# Tuning a nanobody against a Pseudomonas phage tail assembly chaperone

The surface this nanobody covers is a group of helices, mixing hydrophobic and polar side chains, beside an exposed strand that leads into a charged tail. It belongs to a Pseudomonas protein of the phage tail assembly chaperone (TAC) family.

Target sequence: MELNIKSLDAAGAFVGLPVKKDIEWFSGGKKQKATVYIRLDSFQEMNRRWEDQGRGVDVFASRIAHGTCKKDGSPVFTVEDVLGTGATGRGPLCAQLTLALLDALNEVNGIKQDEAEKK

Starting nanobody: QVQLVESGGGLVQAGGSLRLSCAASGNIAGYYKMGWYRQTPGSQRELVATISYLKGYGAGNTNYVDSVKGRFTISGDNAKNTVYLQMSSLKPEDTAVYYCNLEEIDAVFSLIYDYWGQGTQVTVSS

Structure prediction before any mutation:
Amino acid sequence: MELNIKSLDAAGAFVGLPVKKDIEWFSGGKKQKATVYIRLDSFQEMNRRWEDQGRGVDVFASRIAHGTCKKDGSPVFTVEDVLGTGATGRGPLCAQLTLALLDALNEVNGIKQDEAEKK
Amino acid sequence: QVQLVESGGGLVQAGGSLRLSCAASGNIAGYYKMGWYRQTPGSQRELVATISYLKGYGAGNTNYVDSVKGRFTISGDNAKNTVYLQMSSLKPEDTAVYYCNLEEIDAVFSLIYDYWGQGTQVTVSS
Repeated sequence: MELNIKSLDAAGAFVGLPVKKDIEWFSGGKKQKATVYIRLDSFQEMNRRWEDQGRGVDVFASRIAHGTCKKDGSPVFTVEDVLGTGATGRGPLCAQLTLALLDALNEVNGIKQDEAEKK
Repeated sequence: QVQLVESGGGLVQAGGSLRLSCAASGNIAGYYKMGWYRQTPGSQRELVATISYLKGYGAGNTNYVDSVKGRFTISGDNAKNTVYLQMSSLKPEDTAVYYCNLEEIDAVFSLIYDYWGQGTQVTVSS
């Protein structure tokens, strides 16, 4: 294929819409369920996390805040929401929800590495 | 750099119980998932159970293949980087080599590194 915008678009080279994921976790004494949308990784999304890490921001909080969204693409969380450091007076997300979100992010975006490549 | 040491396999009669252990050593990232897979000769390695961890928060969600739900329980000791598989009501079809797995995540680039134990044989006789 010749490298141009039309051929790349037809080949699926541009990042598509966020992926719907249903998640479950336990909090408040019962099993909770929610739908979340996961942004597909792109240069921009990975660079955003890289910059946050360079500023000393917790990279997992950065990943949750930037990698999750509503159906319309608008954010669910700021980094401050995840960490409980915002003006709302709320604490951080509970561990079970935090882990459910990270699991969903990894299911959508995770890239398996060969053991030989790591060495 | 991560090493996994499994123990607890063996021979047991149908209806019996075994407890598998897997201790992880080495430098492990802040988020990881541990679990058990099993394999019989001529088949692909199949998921049995997983449990995820975030350092400082403890164990999170568990997941089980349908064939072991209600019979097997995965649990962990975050302080020791160790997971356990309590196996009860064992059946001959549970006979397999059981492998411990750890998935380590690079959260910036979404890179997943898998580490595997050497396996421990579980044999369930009728």

Every structure and outcome here is a computer prediction, and none has been tested at the bench. Residues are numbered sequentially along each chain, without an antibody numbering scheme.

The binder's CDR1 and CDR2 lie against the target helix running from A95 to N106. CDR3 reaches target R49 and W50, then pairs with the target strand from I111 to Q113. Each step mutates the parent sequence, the best design so far, and mutations are carried forward only when the prediction improves.

## Step 1: S52Y + V108F

Binder S52 hydrogen-bonds to target D103, while V108 rests against target W50 and makes a backbone hydrogen bond to R49. With both replaced by aromatics, predicted affinity falls.

F108 adds contacts with target M46 and V59, and Y52 still bonds to D103. However, binder Y31 loses its bond to D103 and binder A107 its bond to R49, suggesting that the rings crowd their neighbours.

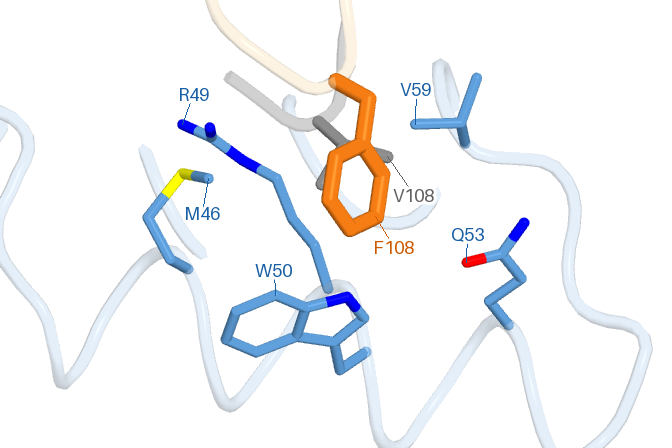
V108F near target M46, R49, W50 and V59, with the old side chain gray, the new one orange and target residues blue. Dashes in these pictures mark polar contacts in a single prediction; the description keeps to bonds found in a majority of the models.

## Step 2: A59P + L111S + Y113K

Binder A59 grazes target L99, L111 lies on target I111 and Q113, and Y113 meets target Q113 and K118. Predicted affinity hardly moves.

Of the three new residues, only S111 stays in steady contact, with Q113. Several polar links disappear, but binder L54 gains packing on target A95 and T98, which may compensate.

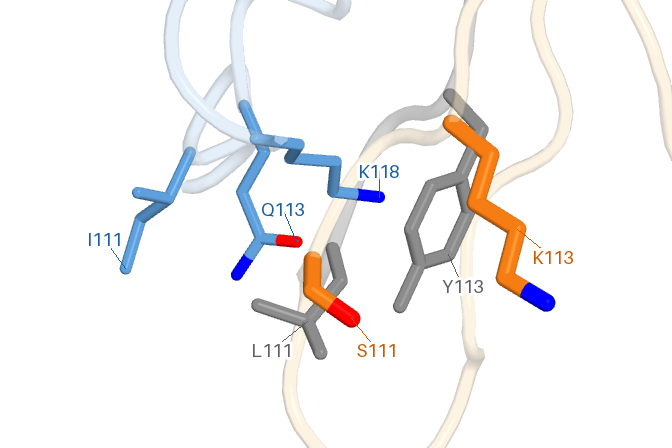
L111S and Y113K beside target I111, Q113 and K118.

## Step 3: Y57R + L111Y

In the parent sequence, Y57 touches target A95 and L111 covers target I111 and Q113. The mutations are predicted to be harmless, though no gain.

Y111 keeps both partners, while R57 only brushes A95. Position 111 seems to accept side chains of quite different sizes.

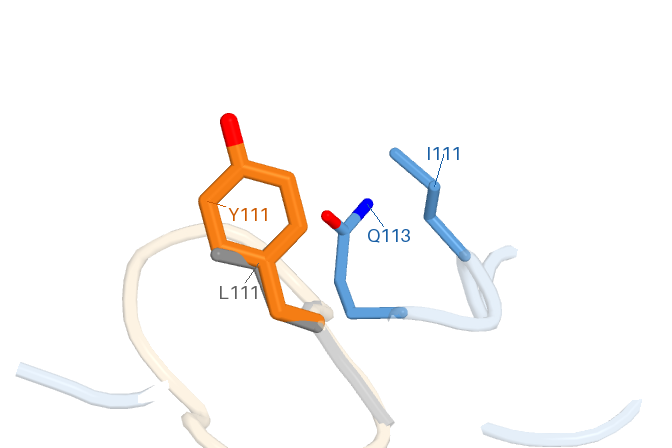
L111Y against target I111 and Q113.

## Step 4: Y31R + L54K

Binder Y31 sits on a hydrophobic patch of target F60, L99 and L102, and hydrogen-bonds to D103 and N106. Binder L54 shares F60 and L99. This variant is predicted to bind much more weakly.

R31 keeps the packing and forms a salt bridge with D103 but loses N106, and K54 loses L99. Placing two positive charges on an oily surface probably costs more in shed water than the bridge repays.

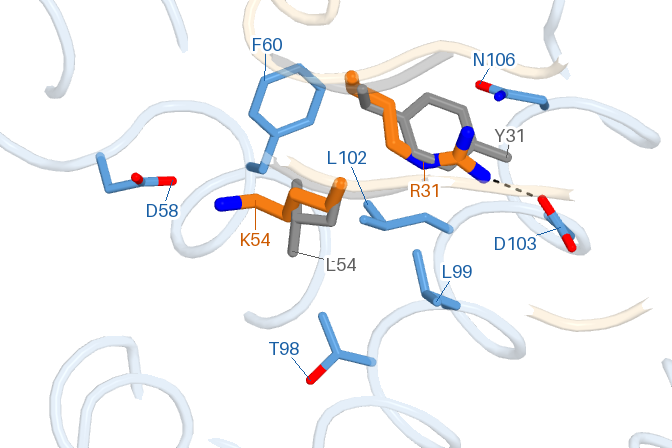
Y31R and L54K near target F60, L99, L102 and D103.

## Step 5: K33G + E103S

Binder K33 is only just in reach of target D103, whereas binder E103 forms a salt bridge with target K112. Shortening both is predicted to be harmful.

Neither replacement holds a steady contact, and binder Y31 and I105 both let go of target N106. The missing bridge is a plausible cause, although glycine may also loosen CDR1.

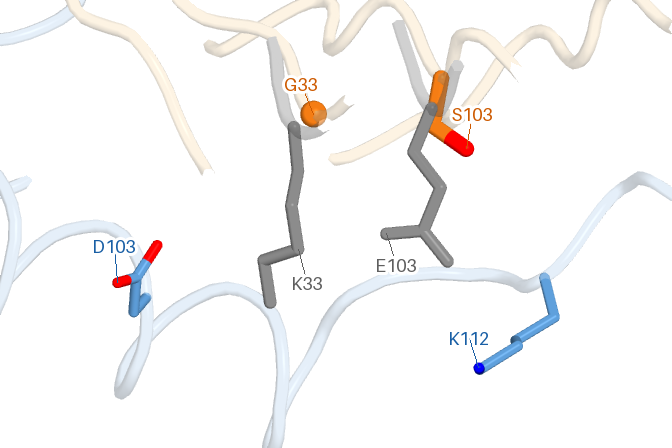
E103S and K33G with target D103 and K112.

## Step 6: Y31L + A107D + L111Q

Binder Y31 occupies the hydrophobic patch, A107 nestles against target V59 and F60, and L111 lies along the target strand. Predicted affinity falls sharply.

D107 gains a salt bridge with target R63 and Q111 a hydrogen bond to target Q113, but L31 has no lasting contact. Vacating the patch or burying an acid beside F60 could outweigh both new bonds.

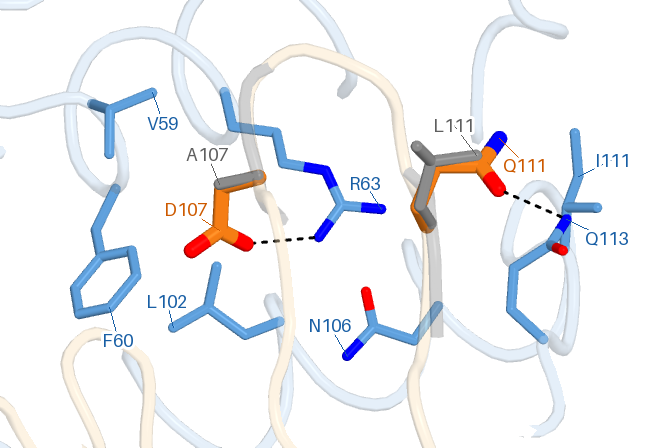
A107D and L111Q among target V59, F60, R63, I111 and Q113.

## Step 7: Y31V + E104D + S110L

Besides Y31 on the patch, this step alters binder E104, paired with target K118, and binder S110, which hydrogen-bonds to target D41, R49 and R63. The combination is predicted to be very harmful.

The complex cannot be modelled reliably, so there are no new contacts to inspect. One suspect is L110, which is bulky and lacks the hydroxyl that suits those three charged partners.

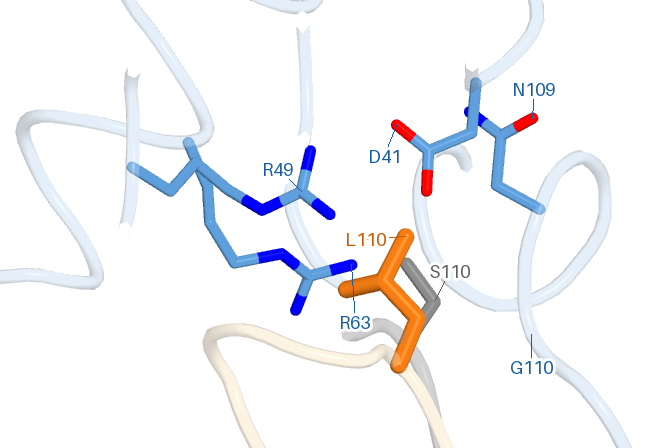
S110L beside target D41, R49 and R63.

## Step 8: Y31L + Y57F + S110E

Binder Y31 on the patch and S110 in its polar site change again, along with Y57 next to target A95. Far weaker binding is predicted.

Again the binder's placement is uncertain. Glutamate might seem suited to two arginines, but it is longer than serine and could repel target D41. Since Y31 changes in both steps that alter S110, neither isolates the serine's role.

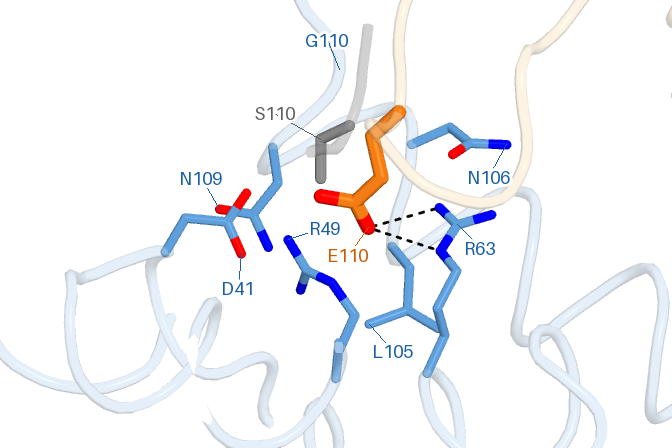
S110E near target D41, R49, R63 and N109.

## Step 9: Y31I + Y53I

Binder Y31 both packs and hydrogen-bonds at the patch, while Y53 merely skims target L99. With two isoleucines, predicted affinity is about level.

I31 retains target F60 and L102 without the hydrogen bonds, and binder K33 gains a salt bridge with target D103. Tyrosine therefore appears replaceable, perhaps because the patch stays covered and D103 finds another partner.

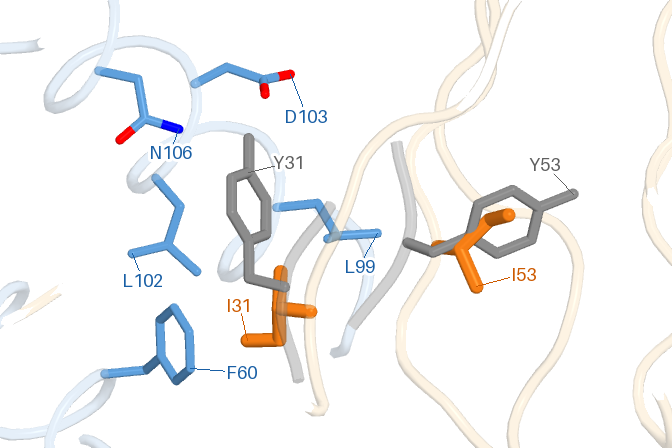
Y31I and Y53I with target F60, L99, L102 and D103.

## Step 10: V108P + D114E

Binder V108 touches target W50, and binder D114 pairs with target K112. The double mutant is predicted to bind more weakly.

E114 preserves the salt bridge. P108 shifts from W50 to target V59, and binder A107 loses its backbone bond to target R49, so proline may be distorting the tip of CDR3.

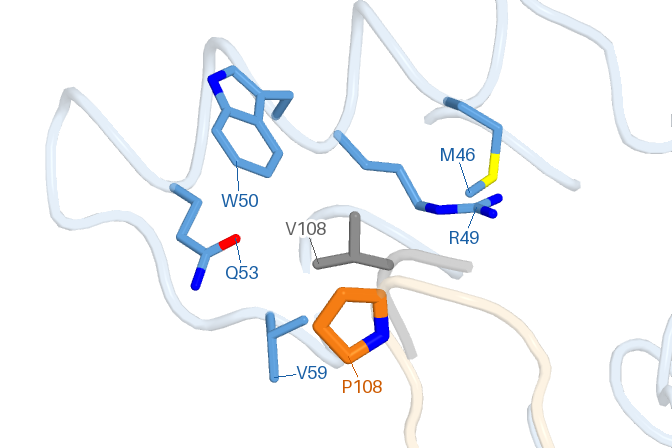
V108P near target R49, W50 and V59.

## Step 11: Y31I + I112T

The Y31I mutation on the patch returns, joined by a change to binder I112, whose side chain lies over target G110 and K112. Predicted affinity falls.

T112 keeps the backbone hydrogen bonds to target I111 and Q113 but loses the packing. Because Y31I is tolerated in step 9, the smaller, more polar threonine is the likelier cause.

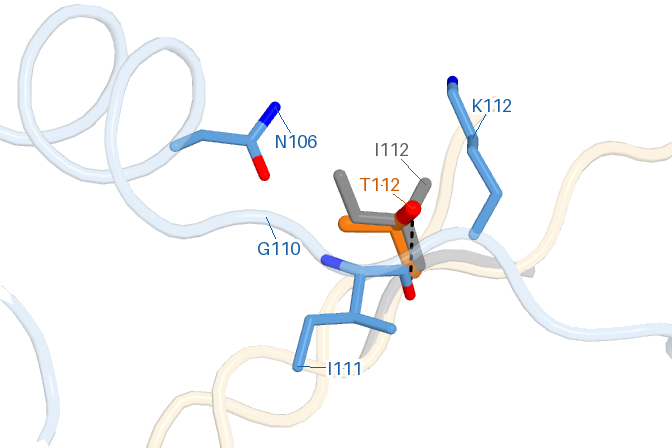
I112T beside target G110, I111 and K112.

## Step 12: G30Q + Y31H + I105S

Binder G30 scarcely reaches target F60, Y31 covers the patch, and I105 leans on target N106. This variant is predicted to bind more tightly and becomes the parent sequence.

Q30 now rests on F60, H31 holds target F60, L102 and the bond to D103, and S105 hydrogen-bonds to N106. Binder I112 also settles against N106. The tyrosine's work seems to be shared among three residues, although none can be credited alone.

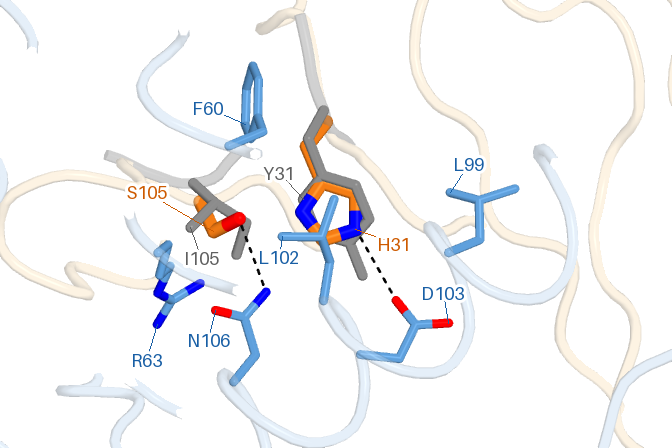
Y31H and I105S with target F60, L102, D103 and N106.

## Step 13: E104N + I112Y + Y113D

Binder E104 pairs with target K118, I112 spans target N106 and G110 to K112, and Y113 touches target Q113 and K118. The predicted effect is neutral.

N104 and D113 largely disengage, while Y112 keeps the backbone bonds and most of the packing. The K118 contacts look dispensable, although new hydrogen bonds from binder H31 and N61 may mask a cost.

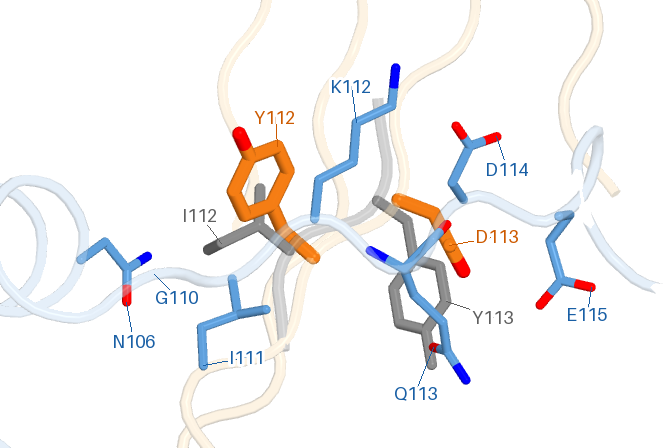
I112Y and Y113D along target G110, I111, K112 and Q113.

## Step 14: Y57R + V108T + Y113L

Binder Y57 contacts target A95, V108 contacts target W50, and Y113 contacts target Q113 and K118. Predicted affinity drops steeply.

R57 leaves the surface, L113 keeps only Q113, and binder L111 loses its own contact there. T108 retains W50 and adds a hydrogen bond to target Q53. These modest changes do not explain so large a loss. Since positions 57 and 113 tolerate mutation in earlier steps, a polar group at 108 is a tentative suspect.

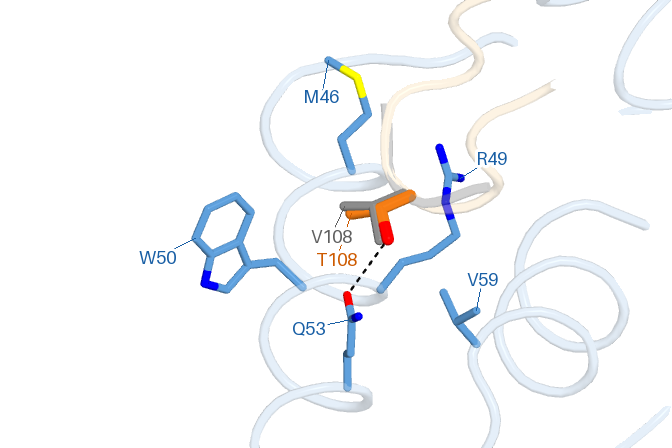
V108T near target R49, W50 and Q53.

## Step 15: A29L + Y57F

Binder A29 has no stable partner, and Y57 sits against target A95. The pair is predicted to be harmless, without improving on the parent sequence.

L29 stays out of contact and F57 still meets A95, suggesting that the tyrosine hydroxyl contributes little.

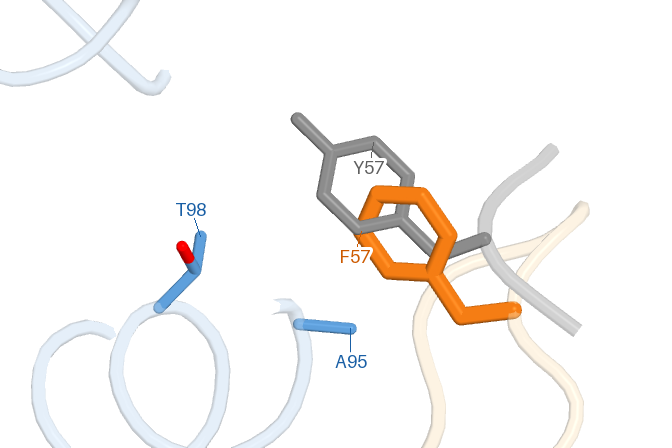
Y57F beside target A95 and T98.

## Step 16: S52K + Y53I + V108P

Binder S52 bonds to target D103, Y53 grazes target L99, and V108 lies against target W50. The result is predicted to bind far more weakly.

K52 forms a salt bridge with D103, but binder H31 loses its bond there and binder S105 its bond to target N106. P108 keeps W50 this time. As in step 1, a larger residue at 52 may displace position 31 from D103, and proline could add strain.

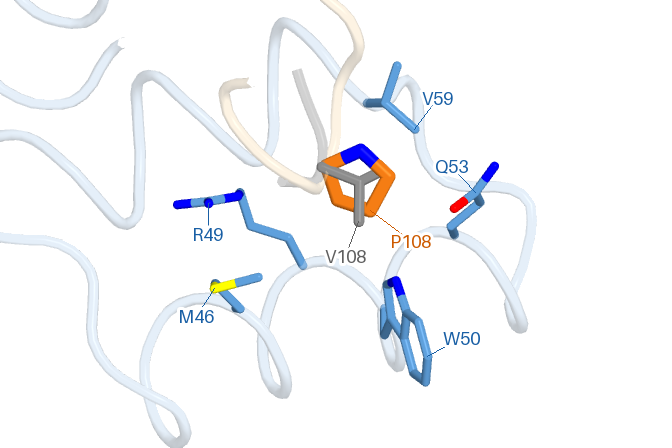
V108P among target M46, R49, W50 and V59.

## Step 17: A59P + Y115R

Binder A59 lightly touches target Q96 and L99, and in the current parent sequence Y115 rests against target E115. Predicted affinity rises, and both mutations are carried forward.

R115 keeps that contact and adds a salt bridge. P59 remains peripheral, though nearby binder N61 gains a hydrogen bond to target D103. Charge pairing is the simplest explanation, but proline may also help by stiffening CDR2.

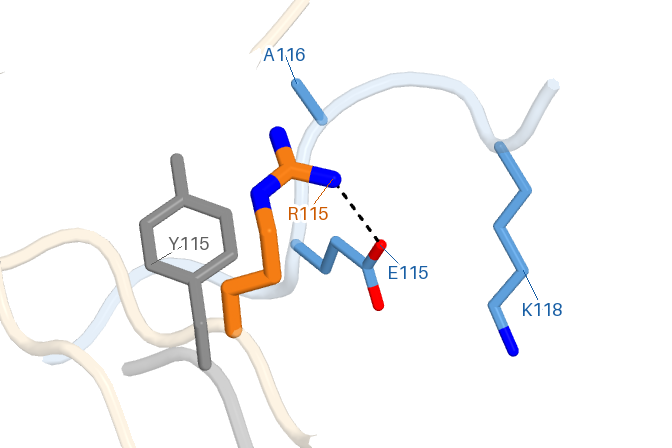
Y115R near target E115, A116 and K118.

## Step 18: L111I + Y113I + R115Y

Binder L111 covers target I111 and Q113, Y113 also touches Q113, and R115 pairs with target E115. Together these mutations are predicted to be harmful, so the parent sequence stands.

Position 111 keeps its partners, position 113 nearly detaches, and Y115 touches E115 without a salt bridge. This supports a role for the arginine, although binder S110 also loses its bond to target R49.

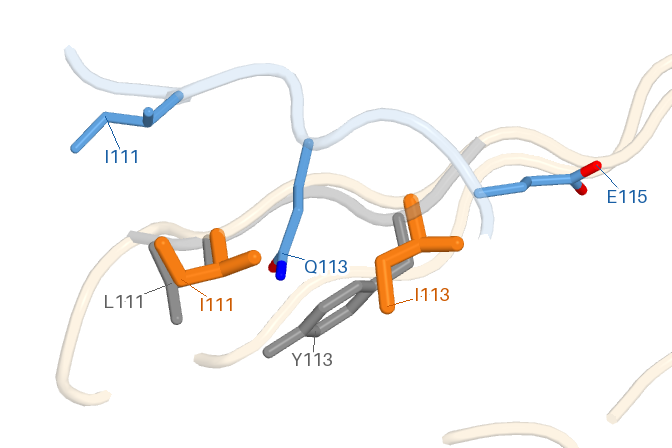
Y113I and L111I with target I111, Q113 and E115.

## The resulting design

The best design comes from step 17 and carries G30Q + Y31H + A59P + I105S + Y115R. It is predicted to bind much more tightly than the starting nanobody, with a confidently modelled interface.

Final sequence: QVQLVESGGGLVQAGGSLRLSCAASGNIAQHYKMGWYRQTPGSQRELVATISYLKGYGPGNTNYVDSVKGRFTISGDNAKNTVYLQMSSLKPEDTAVYYCNLEESDAVFSLIYDRWGQGTQVTVSS

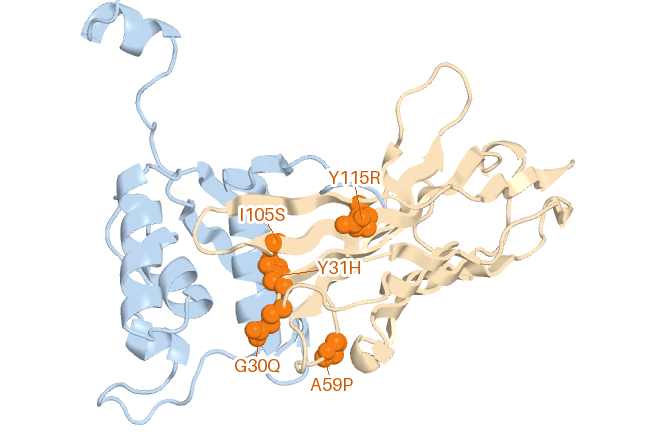
The final complex, with the target pale blue, the binder pale orange and the mutated side chains as orange spheres.

## What this target wants from a binder

On the helices, the predictions favor a residue at binder position 31 that covers target F60 and L102. Histidine, accompanied by Q30 and S105, does so while D103 and N106 retain hydrogen-bond partners. The best design also keeps a small S52, hydrophobic L54, compact A107 and V108, and S110 among target D41, R49 and R63.

Along the strand, they favor backbone pairing with a sizeable hydrophobic or aromatic side chain at binder position 112, acids at 103 and 114 facing target K112, and arginine at 115 facing target E115. Binder positions 57, 111 and 113 are more permissive, depending on what changes with them.

The predictions argue against placing several charges on the hydrophobic patch, enlarging binder S52 or S110, and exchanging V108 for an aromatic, a polar residue or proline, though all of this evidence comes from combined mutations. A new salt bridge looks most promising where it leaves the surrounding hydrogen bonds and packing largely intact.